# A nanobody against a bacterial SnoaL-like domain protein, step by step

The target is a SnoaL-like domain protein from bacteria.

Target sequence: MSQKLQNAQNLYLEGIRDGNIEVVKKYTGERYTQHSTGVEDGPEGFMAFFKGFLERTNSRDIQVIRAIEDGRYVFVHVYQDIDNGTAKWVTTDLFDTDSDDKIVEHWDVIAAYQEPEDTASGNDMILGNFELKDLDKTEENKALIRNLLVEVFQNGHLDALDKYVSSEKYIQHNPHLPDGIEALREFLSSHDLSYDFVFNVIGQGDHVVSYSKATYEGQEMAVFDIFRIENGKIVEQWDNMEPIPPRTEWANTGKF

Starting nanobody (numbered sequentially, not by an antibody scheme): QVQLVETGGGLVQPGGSLRLSCTASGYAIVIWNMNWVRQAPGKGLEWLSGIAGLPIVTYYVDSVKGRFTISRDNAKNTLYLQMNSLQPDDTAVYFCARAKFQIPLQGRYAYWGQGTQVTVSS

The predicted pose of the binder on its target:
């Protein structure tokens, strides 16, 4: 486990789960630019936000389910169960790091956790495959995803979906969609969803993560997508999305 | 221009029921995490319940779980709290609020209603 991955995990586990919020100063560098819109920049912004959270909660079961490292970037996919089932949610977090592996910038998306028995596919929103394979295909897989996002999600060319998504296997972790390429095609053709821009794409082997701004039914959204690729085709996908609040509500420079 | 208006409070005997309503204007509540919060006399704010937008998920603090039910009607842009088995320590001003974050229990809200009084007394 790399130092930058340890630092990102420890910020969550030591800082939030265990309530040692001062460790944010240990794991962040000369800056800490925050894109969670309700939290001010810097370690003091982190501490001010989480001080209240720690006072109001008694149990914080926080689990990092998967992680991806790509150069200076670290991504973590996190399940949280607060106060023994009182509230459960999923976060997707992207960290940028400096040359000392200190965290200098953070982006996130937070969504409610829906139990598998209530999802359209029966699949868990966050579990699934997390073993990294095909490490020599990282750049090839990142290119595949960049092309998908531009051609299909930004430009609306649904007829190109078969170029990117496996017709044999497409495991869906979005709670509203069943498995399979046809369910994805039907969703995209029947909803007003477009990606406004792709902010970042990172990858490690057969896993690629993208962070994008989208408009869904007239509402601006911040979206993480996680893709698993086999033999040049997407076979499994997770996402996380939340609405972007009006600018007047931001404590920082916004989701991007 | 954003406004949240609570109604449905009143005086009720122990064991009774009330249904609170919160009508929003200036934004659509369907996608946002909406909450019920109360403030008892001489006490701080207490989060009670939340409903997330996508996916739709409900949350409750342990002391109201099983007694209170949060719901909403997206067509009417209205949030509800059905309160059953009310007891004297449920006496408070009840507010609806839109959270700044998609997580409950953090105590930061972007918009608030004016509140509606609930009094449980024999």
């Amino acid at each position: 486990m790399s130092q930058k991955l340890q630092n990102a995990q420890n910020l969550y586990l030591e800082g939030i789960r265990d309530g040692n919020i001062e460790v944010v100063k240990k794991y962040t560098g000369e800056r800490y630019t925050q894109h969670s819109t309700g939290v001010e920049d810097g370690p003091e912004g982190f501490m001010a936000f989480f001080k209240g959270f720690l006072e109001r909660t008694n149990s914080r079961d926080i689990q990092v389910i998967r992680a991806i490292e790509d150069g200076r970037y670290v991504f973590v996919h996190v399940y949280q169960d607060i106060d023994n089932g009182t509230a459960k949610w999923v976060t997707t977090d992207l960290f940028d790091t400096d040359s000392d592996d200190k965290i200098v910038e953070h982006w996130d998306v937070i969504a409610a956790y829906q139990e598998p028995e209530d999802t359209a596919s029966g699949n868990d929103m966050i579990l699934g495959n997390f073993e990294l394979k095909d490490l020599d295909k990282t750049e090839e897989n990142k290119a595949l995803i960049r092309n998908l996002l531009v051609e299909v999600f930004q430009n609306g060319h649904l007829d190109a979906l078969d170029k990117y998504v496996s017709s044999e296997k497409y495991i869906q972790h979005n709670p509203h969609l069943p498995d399979g390429i046809e369910a994805l095609r039907e969703f995209l053709s029947s909803h007003d969803l477009s990606y406004d821009f792709v902010f970042n794409v990172i990858g490690q082997g057969d896993h690629v993560v993208s962070y994008s701004k989208a408009t869904y039914e007239g509402q601006e959204m911040a979206v993480f997508d996680i893709f698993r690729i086999e033999n040049g085709k997407i076979v499994e996908q997770w996402d996380n999305m939340e609405p972007i609040p009006p600018r007047t509500e931001w404590a920082n420079t916004g989701k991007f | 221009q954003v406004q949240l208006v609570e109604t449905g409070g009143g005086l009720v005997q122990p064991g009774g029921s009330l249904r609170l309503s919160c009508t929003a204007s200036g934004y659509a509540i369907v996608i946002w995490n909406m909450n019920w919060v109360r403030q008892a006399p001489g006490k701080g704010l207490e989060w009670l319940s939340g409903i997330a937008g996508l996916p739709i998920v409900t949350y409750y603090v342990d002391s109201v779980k099983g007694r209170f039910t949060i719901s909403r009607d997206n067509a009417k842009n209205t949030l509800y709290l059905q309160m059953n088995s009310l007891q004297p320590d449920d006496t408070a001003v009840y507010f609806c609020a839109r959270a700044k974050f998609q997580i409950p229990l953090q105590g930061r809200y972007a918009y608030w209603g004016q509140g509606t009084q609930v009094t449980v007394s024999s």

Every structure and outcome here is a computed prediction, and none has been measured in the lab.

## Step 1: Pro55Val

Q: What happens when valine replaces the nanobody's Pro55, in CDR2?

A: Predicted affinity falls sharply. Proline rests against target Ala112, Gln114, Met125 and Pro175, whereas the valine variant cannot be placed on the target with confidence. Valine branches close to the backbone, which may suit this loop poorly. The starting sequence remains the working design.

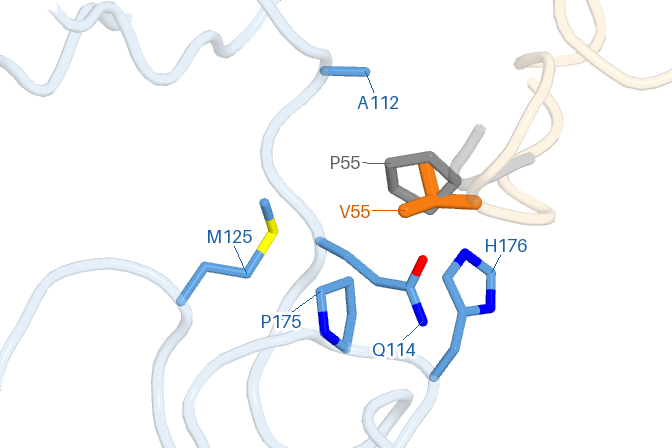
Pro55Val near target Ala112, Gln114, Met125 and Pro175, with the old side chain gray, the new one orange and target residues blue. The close-ups each come from a single predicted structure, whose polar contacts are dashed; some don't hold up in repeat predictions, and the text doesn't count them.

## Step 2: Phe101Thr

Q: How does the design fare with threonine in place of CDR3's Phe101?

A: The predicted gain is large. Phenylalanine touches target Gly38, Val39 and Phe49, and threonine keeps Gly38 and Phe49. Losing a contact does not explain the improvement, though the ring may be too bulky for this spot. Thr101 enters the working design.

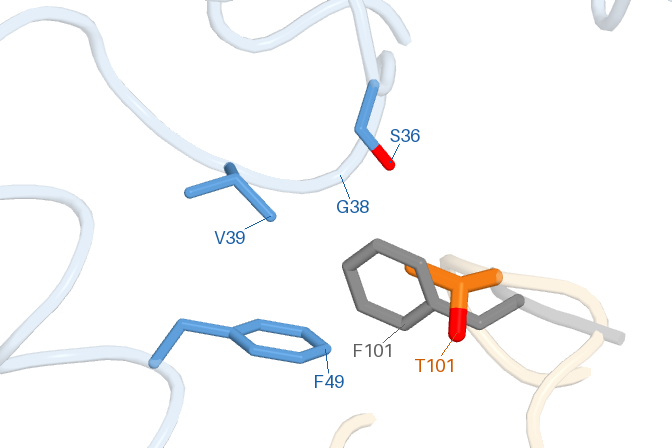
Phe101Thr beside target Gly38, Val39 and Phe49.

## Step 3: Gln106His

Q: What does changing Gln106 to histidine do in CDR3?

A: Predicted affinity stays about level. Histidine retains glutamine's contact with target Phe49 and its backbone hydrogen bond to Arg56, while reaching Phe53 and hydrogen bonding to the Phe49 backbone. Meanwhile, binder Thr101 leaves target Gly38 and binder Arg108 leaves Phe49, perhaps offsetting those additions. Gln106 stays.

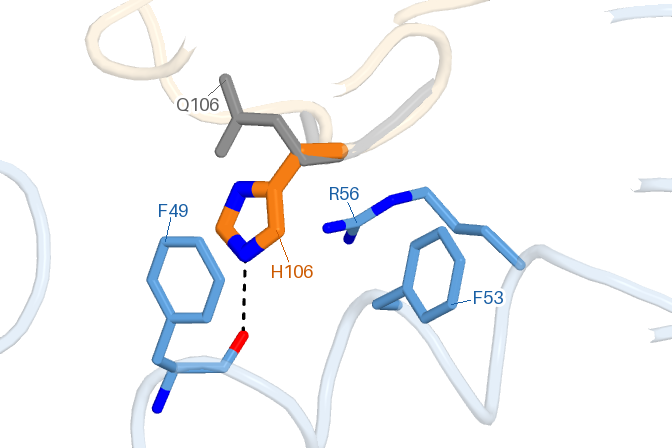
Gln106His with target Phe49, Phe53 and Arg56.

## Step 4: Leu105Tyr

Q: And if the neighbouring Leu105 becomes tyrosine?

A: The variant scores about the same as the working design. Leucine leans on target Ile82. Tyrosine also reaches Thr57, Thr86 and Ala87 and hydrogen bonds to Asp83, although binder Arg108 loses target Phe49. The wider footprint brings no clear benefit, so leucine is kept.

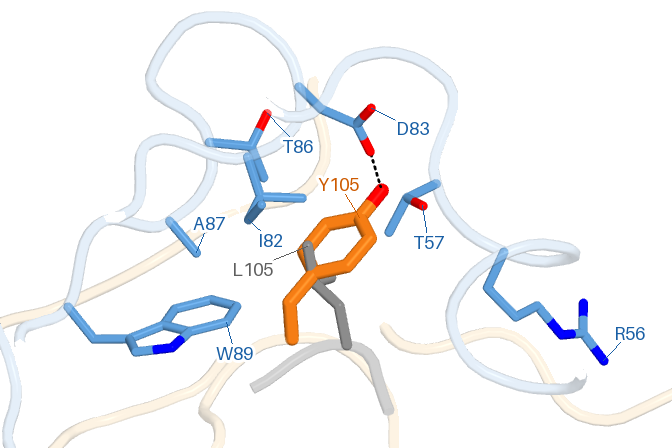
Leu105Tyr among target Thr57, Ile82, Asp83, Thr86 and Ala87.

## Step 5: Ile31Phe

Q: In CDR1, what comes of trading Ile31 for phenylalanine?

A: Predicted affinity rises. Both side chains touch target Gln219 and Pro243, but the ring exchanges Met221 for Tyr216, which binder Leu54 now meets too. An aromatic partner for that tyrosine plausibly makes a snugger hydrophobic cluster. Phe31 is carried forward alongside Thr101.

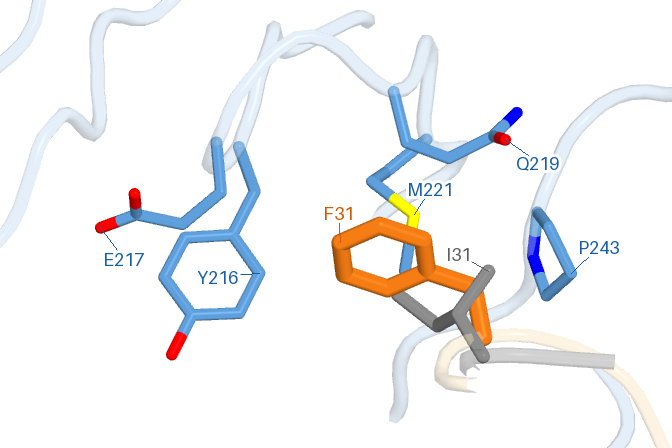
Ile31Phe near target Tyr216, Gln219, Met221 and Pro243.

## Step 6: Ala99Asp/Pro104Phe

Q: What is the effect of making Ala99Asp and Pro104Phe together in CDR3?

A: The pair is predicted to weaken binding. Position 99 has no lasting target contact either way. Pro104 sits against target Ala87 and Trp89, while phenylalanine only grazes them and Phe53. Binder Leu105 also loses Ala87, though binder Tyr59 picks up target Thr86 and a hydrogen bond to the Lys88 backbone. Losing proline's rigid fit or adding a charge could be responsible, and neither mutation is kept.

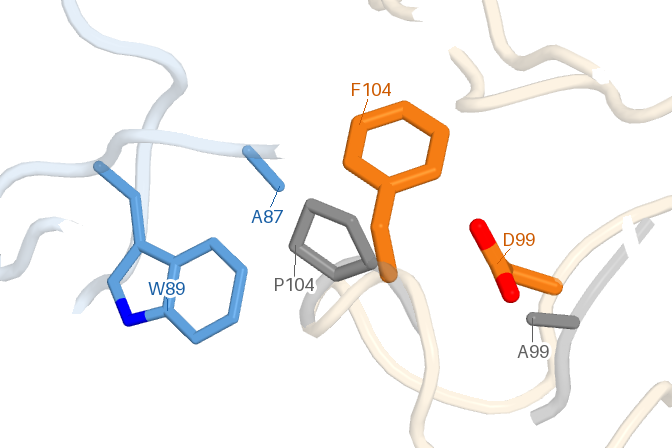
Ala99Asp/Pro104Phe with target Ala87 and Trp89.

## Step 7: Ile103Tyr

Q: How does tyrosine compare with CDR3's Ile103?

A: Predicted binding is essentially unchanged. Isoleucine lies in a hydrophobic patch formed by target Phe49, Phe53, Trp89 and Ile110. Tyrosine gives up Trp89, reaches Phe50 and hydrogen bonds to Gln80. The patch seems to accept either side chain, and Ile103 remains.

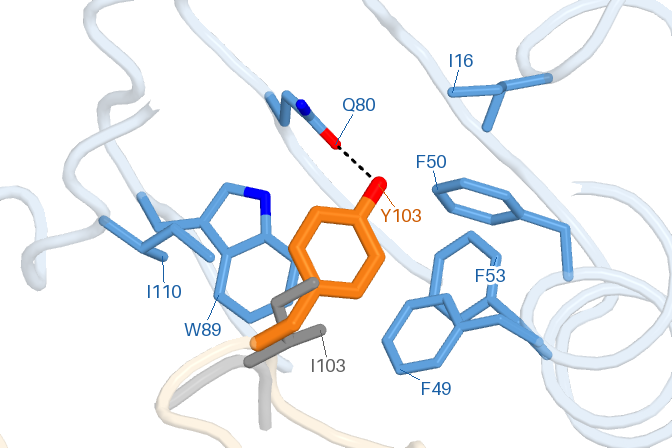
Ile103Tyr among target Phe49, Phe50, Phe53, Gln80, Trp89 and Ile110.

## Step 8: Gly107Leu

Q: What if Gly107, also in CDR3, acquires a leucine side chain?

A: There is no clear predicted gain or loss. Leucine makes fuller contact with target Arg56, which glycine only brushes. The backbone hydrogen bond to Arg56 shifts from binder Gln106 to Leu105, and binder Gln102 loses target Pro243. This looks like an even trade, and glycine stays.

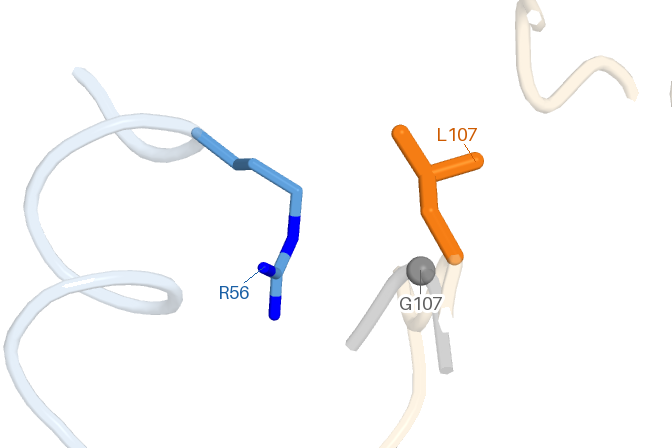
Gly107Leu next to target Arg56.

## Step 9: Gln106Trp/Gly107Glu

Q: How does CDR3 respond to tryptophan at 106 combined with glutamate at 107?

A: Predicted affinity hardly moves. Tryptophan touches target Phe49 and Phe53 but lacks glutamine's backbone hydrogen bond to Arg56, and binder Ile103 loses Phe53. Glutamate lies against Arg56 without a modelled salt bridge, despite their opposite charges. The working design is unchanged.

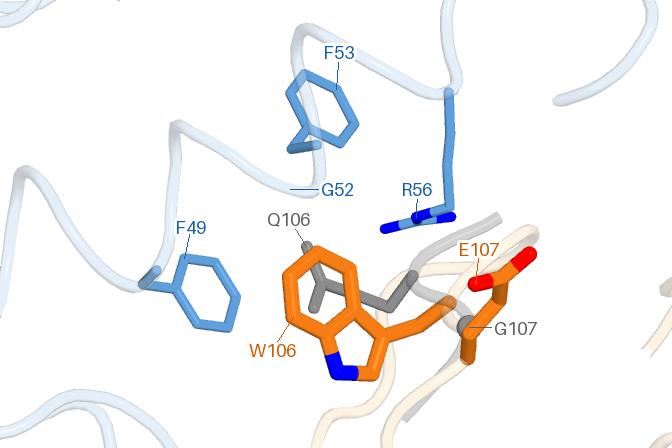
Gln106Trp/Gly107Glu beside target Phe49, Phe53 and Arg56.

## Step 10: Ala52Tyr

Q: What follows when tyrosine replaces Ala52 in CDR2?

A: The variant is expected to be a weaker binder. Tyrosine presses against target Ala112, which alanine scarcely reaches, and binder Tyr59 gains a hydrogen bond to the backbone of target Lys88. These contacts do not account for the loss, though crowding by the large ring is one possibility. Alanine is retained.

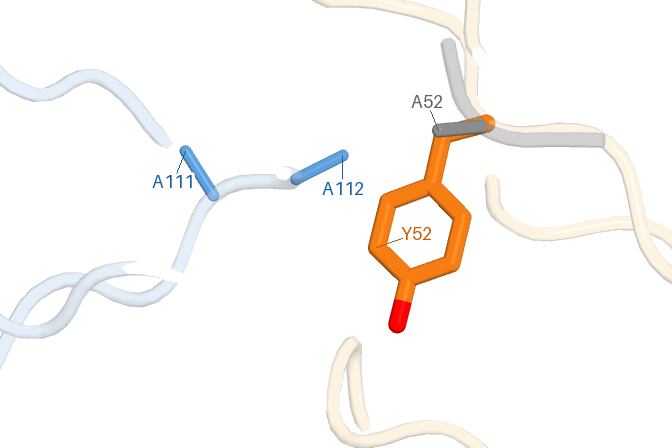
Ala52Tyr near target Ala111 and Ala112.

## Step 11: Phe31Asn/Trp32Tyr

Q: What happens in CDR1 when Phe31 becomes asparagine and Trp32 becomes tyrosine?

A: The predicted loss is large. Between them, Phe31 and Trp32 cover target Tyr216, Gln219, Pro243, Ile244 and Pro245. Their replacements reach only Pro243, and binder Leu54 loses Tyr216. Smaller, more polar side chains probably cover this surface poorly, though the step cannot separate their effects. Both mutations are dropped.

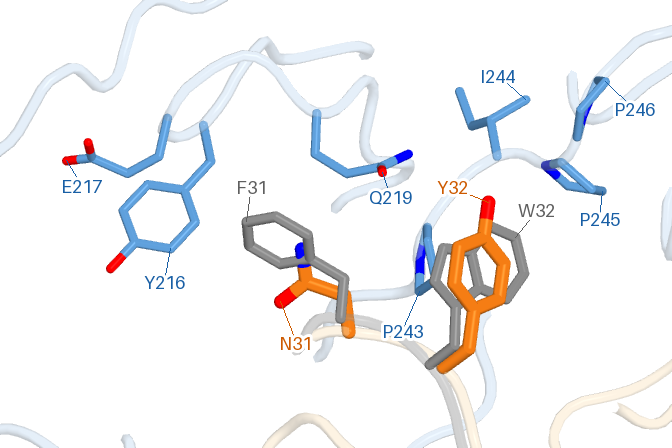
Phe31Asn/Trp32Tyr with target Tyr216, Gln219, Pro243, Ile244 and Pro245.

## Step 12: Gly107Tyr

Q: Back in CDR3, what does tyrosine do in place of Gly107?

A: It scores roughly level with the working design. The ring contacts target Gly52 and Arg56, where glycine only skims Arg56, but binder Gln106 loses its backbone hydrogen bond to that arginine. As in steps 8 and 9, a side chain here brings no net predicted benefit, so Gly107 stays.

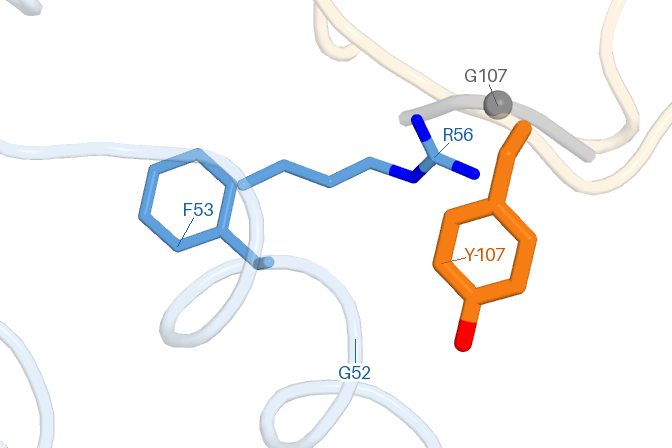
Gly107Tyr beside target Gly52, Phe53 and Arg56.

## Step 13: Phe31Glu

Q: How does glutamate fare as a replacement for CDR1's Phe31?

A: Predicted affinity falls steeply. Phenylalanine nestles against target Tyr216, Gln219 and Pro243, while the glutamate variant yields no reliable bound arrangement to inspect. A charged group is probably a poor substitute for a ring here, consistent with isoleucine and phenylalanine both faring better. Phe31 is kept.

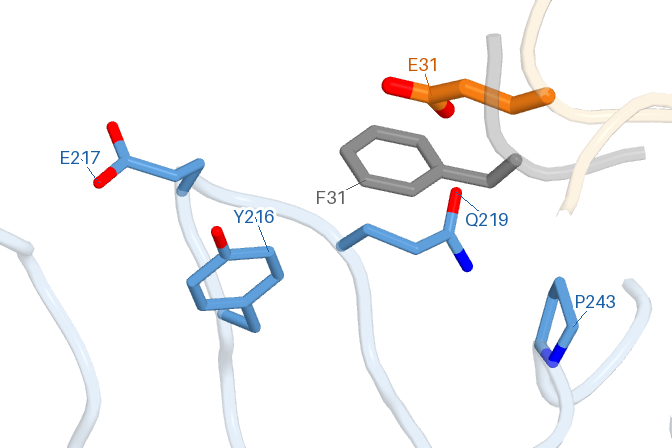
Phe31Glu near target Tyr216, Glu217, Gln219 and Pro243.

## Step 14: Trp32Phe

Q: What about changing the adjacent Trp32 to phenylalanine?

A: The variant is expected to bind about as well as the working design. The smaller ring keeps target Pro243 and Pro245 and exchanges Ile244 for Gln219. Aromatic rings often sit well against prolines, and either of these seems adequate. Trp32 remains.

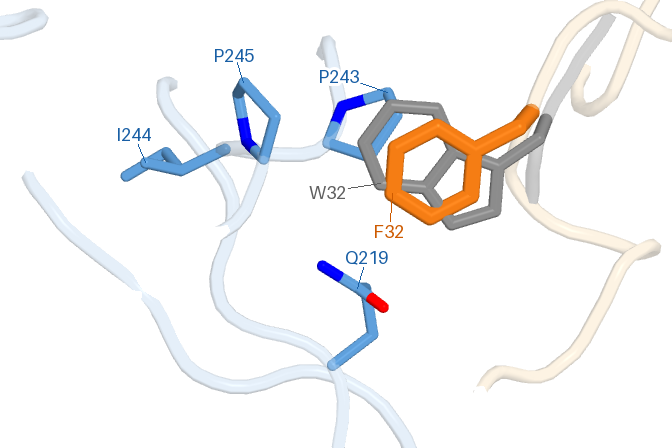
Trp32Phe with target Gln219, Pro243, Ile244 and Pro245.

## Step 15: Pro55Ser/Gln106Asp

Q: What comes of pairing Pro55Ser in CDR2 with Gln106Asp in CDR3?

A: Together they are predicted to strengthen binding. Serine trades proline's contacts with target Ala112, Gln114, Met125 and Pro175 for a hydrogen bond to Gln114. Nearby, binder Leu54 gains a backbone hydrogen bond to target His176, and binder Ile56 meets Gln114. Binder Trp32 also reaches target Gln219.

Aspartate keeps the backbone hydrogen bond to target Arg56 but lets go of Phe49. Binder Thr101, Gln102 and Ile103 lose target Phe49, Ile110 and Phe53, respectively. A small polar serine may let CDR2 settle in a way valine cannot, and aspartate's charge may suit the nearby arginine, but neither mutation is tested alone. Both join the working design.

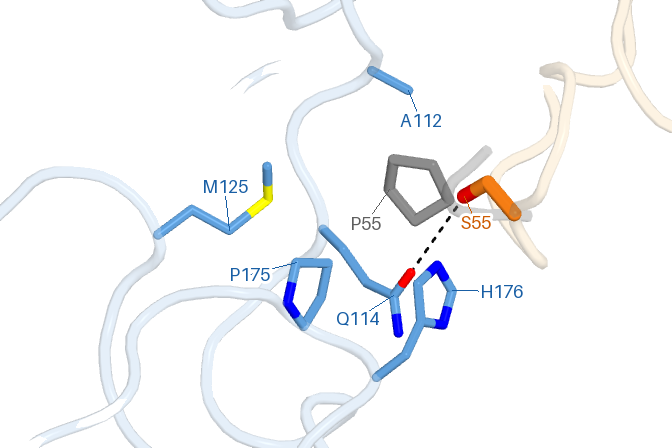
Pro55Ser near target Ala112, Gln114, Met125, Pro175 and His176.

## The resulting design

The best design in the series is Ile31Phe/Pro55Ser/Phe101Thr/Gln106Asp. Its predicted affinity is far above that of the start, and its interface is modelled with confidence.

Final sequence: QVQLVETGGGLVQPGGSLRLSCTASGYAIVFWNMNWVRQAPGKGLEWLSGIAGLSIVTYYVDSVKGRFTISRDNAKNTLYLQMNSLQPDDTAVYFCARAKTQIPLDGRYAYWGQGTQVTVSS

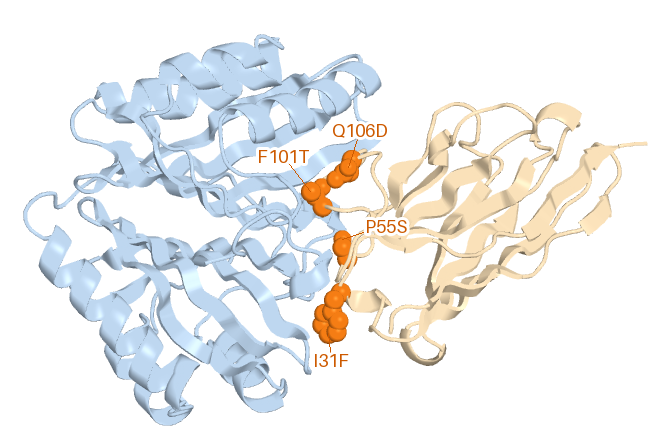
The whole final complex, with the target pale blue, the nanobody pale orange and side chains that differ from the start as orange spheres.

## What this target wants from a binder

In CDR1, the predictions favor hydrophobic rings: phenylalanine at 31 against target Tyr216, and tryptophan or phenylalanine at 32 against target Pro243 and Pro245. In CDR2, they favor a small residue at 52 and, at least when paired with Asp106, a serine at 55 that hydrogen bonds to target Gln114.

In CDR3, they strongly prefer compact threonine to phenylalanine at 101. Isoleucine or tyrosine at 103 suits the hydrophobic patch around target Phe49 and Ile110, and Pro104 fits against target Ala87 and Trp89. Positions 105 to 107, beside target Arg56, tolerate varied side chains, but extra bulk earns no predicted affinity. Binder Arg98 and Tyr111 hold target Glu249 through a salt bridge and a hydrogen bond, although no step tests their importance.

The changes to avoid, according to the predictions, are glutamate at 31, tyrosine at 52, valine at 55, and the pairs Phe31Asn/Trp32Tyr and Ala99Asp/Pro104Phe.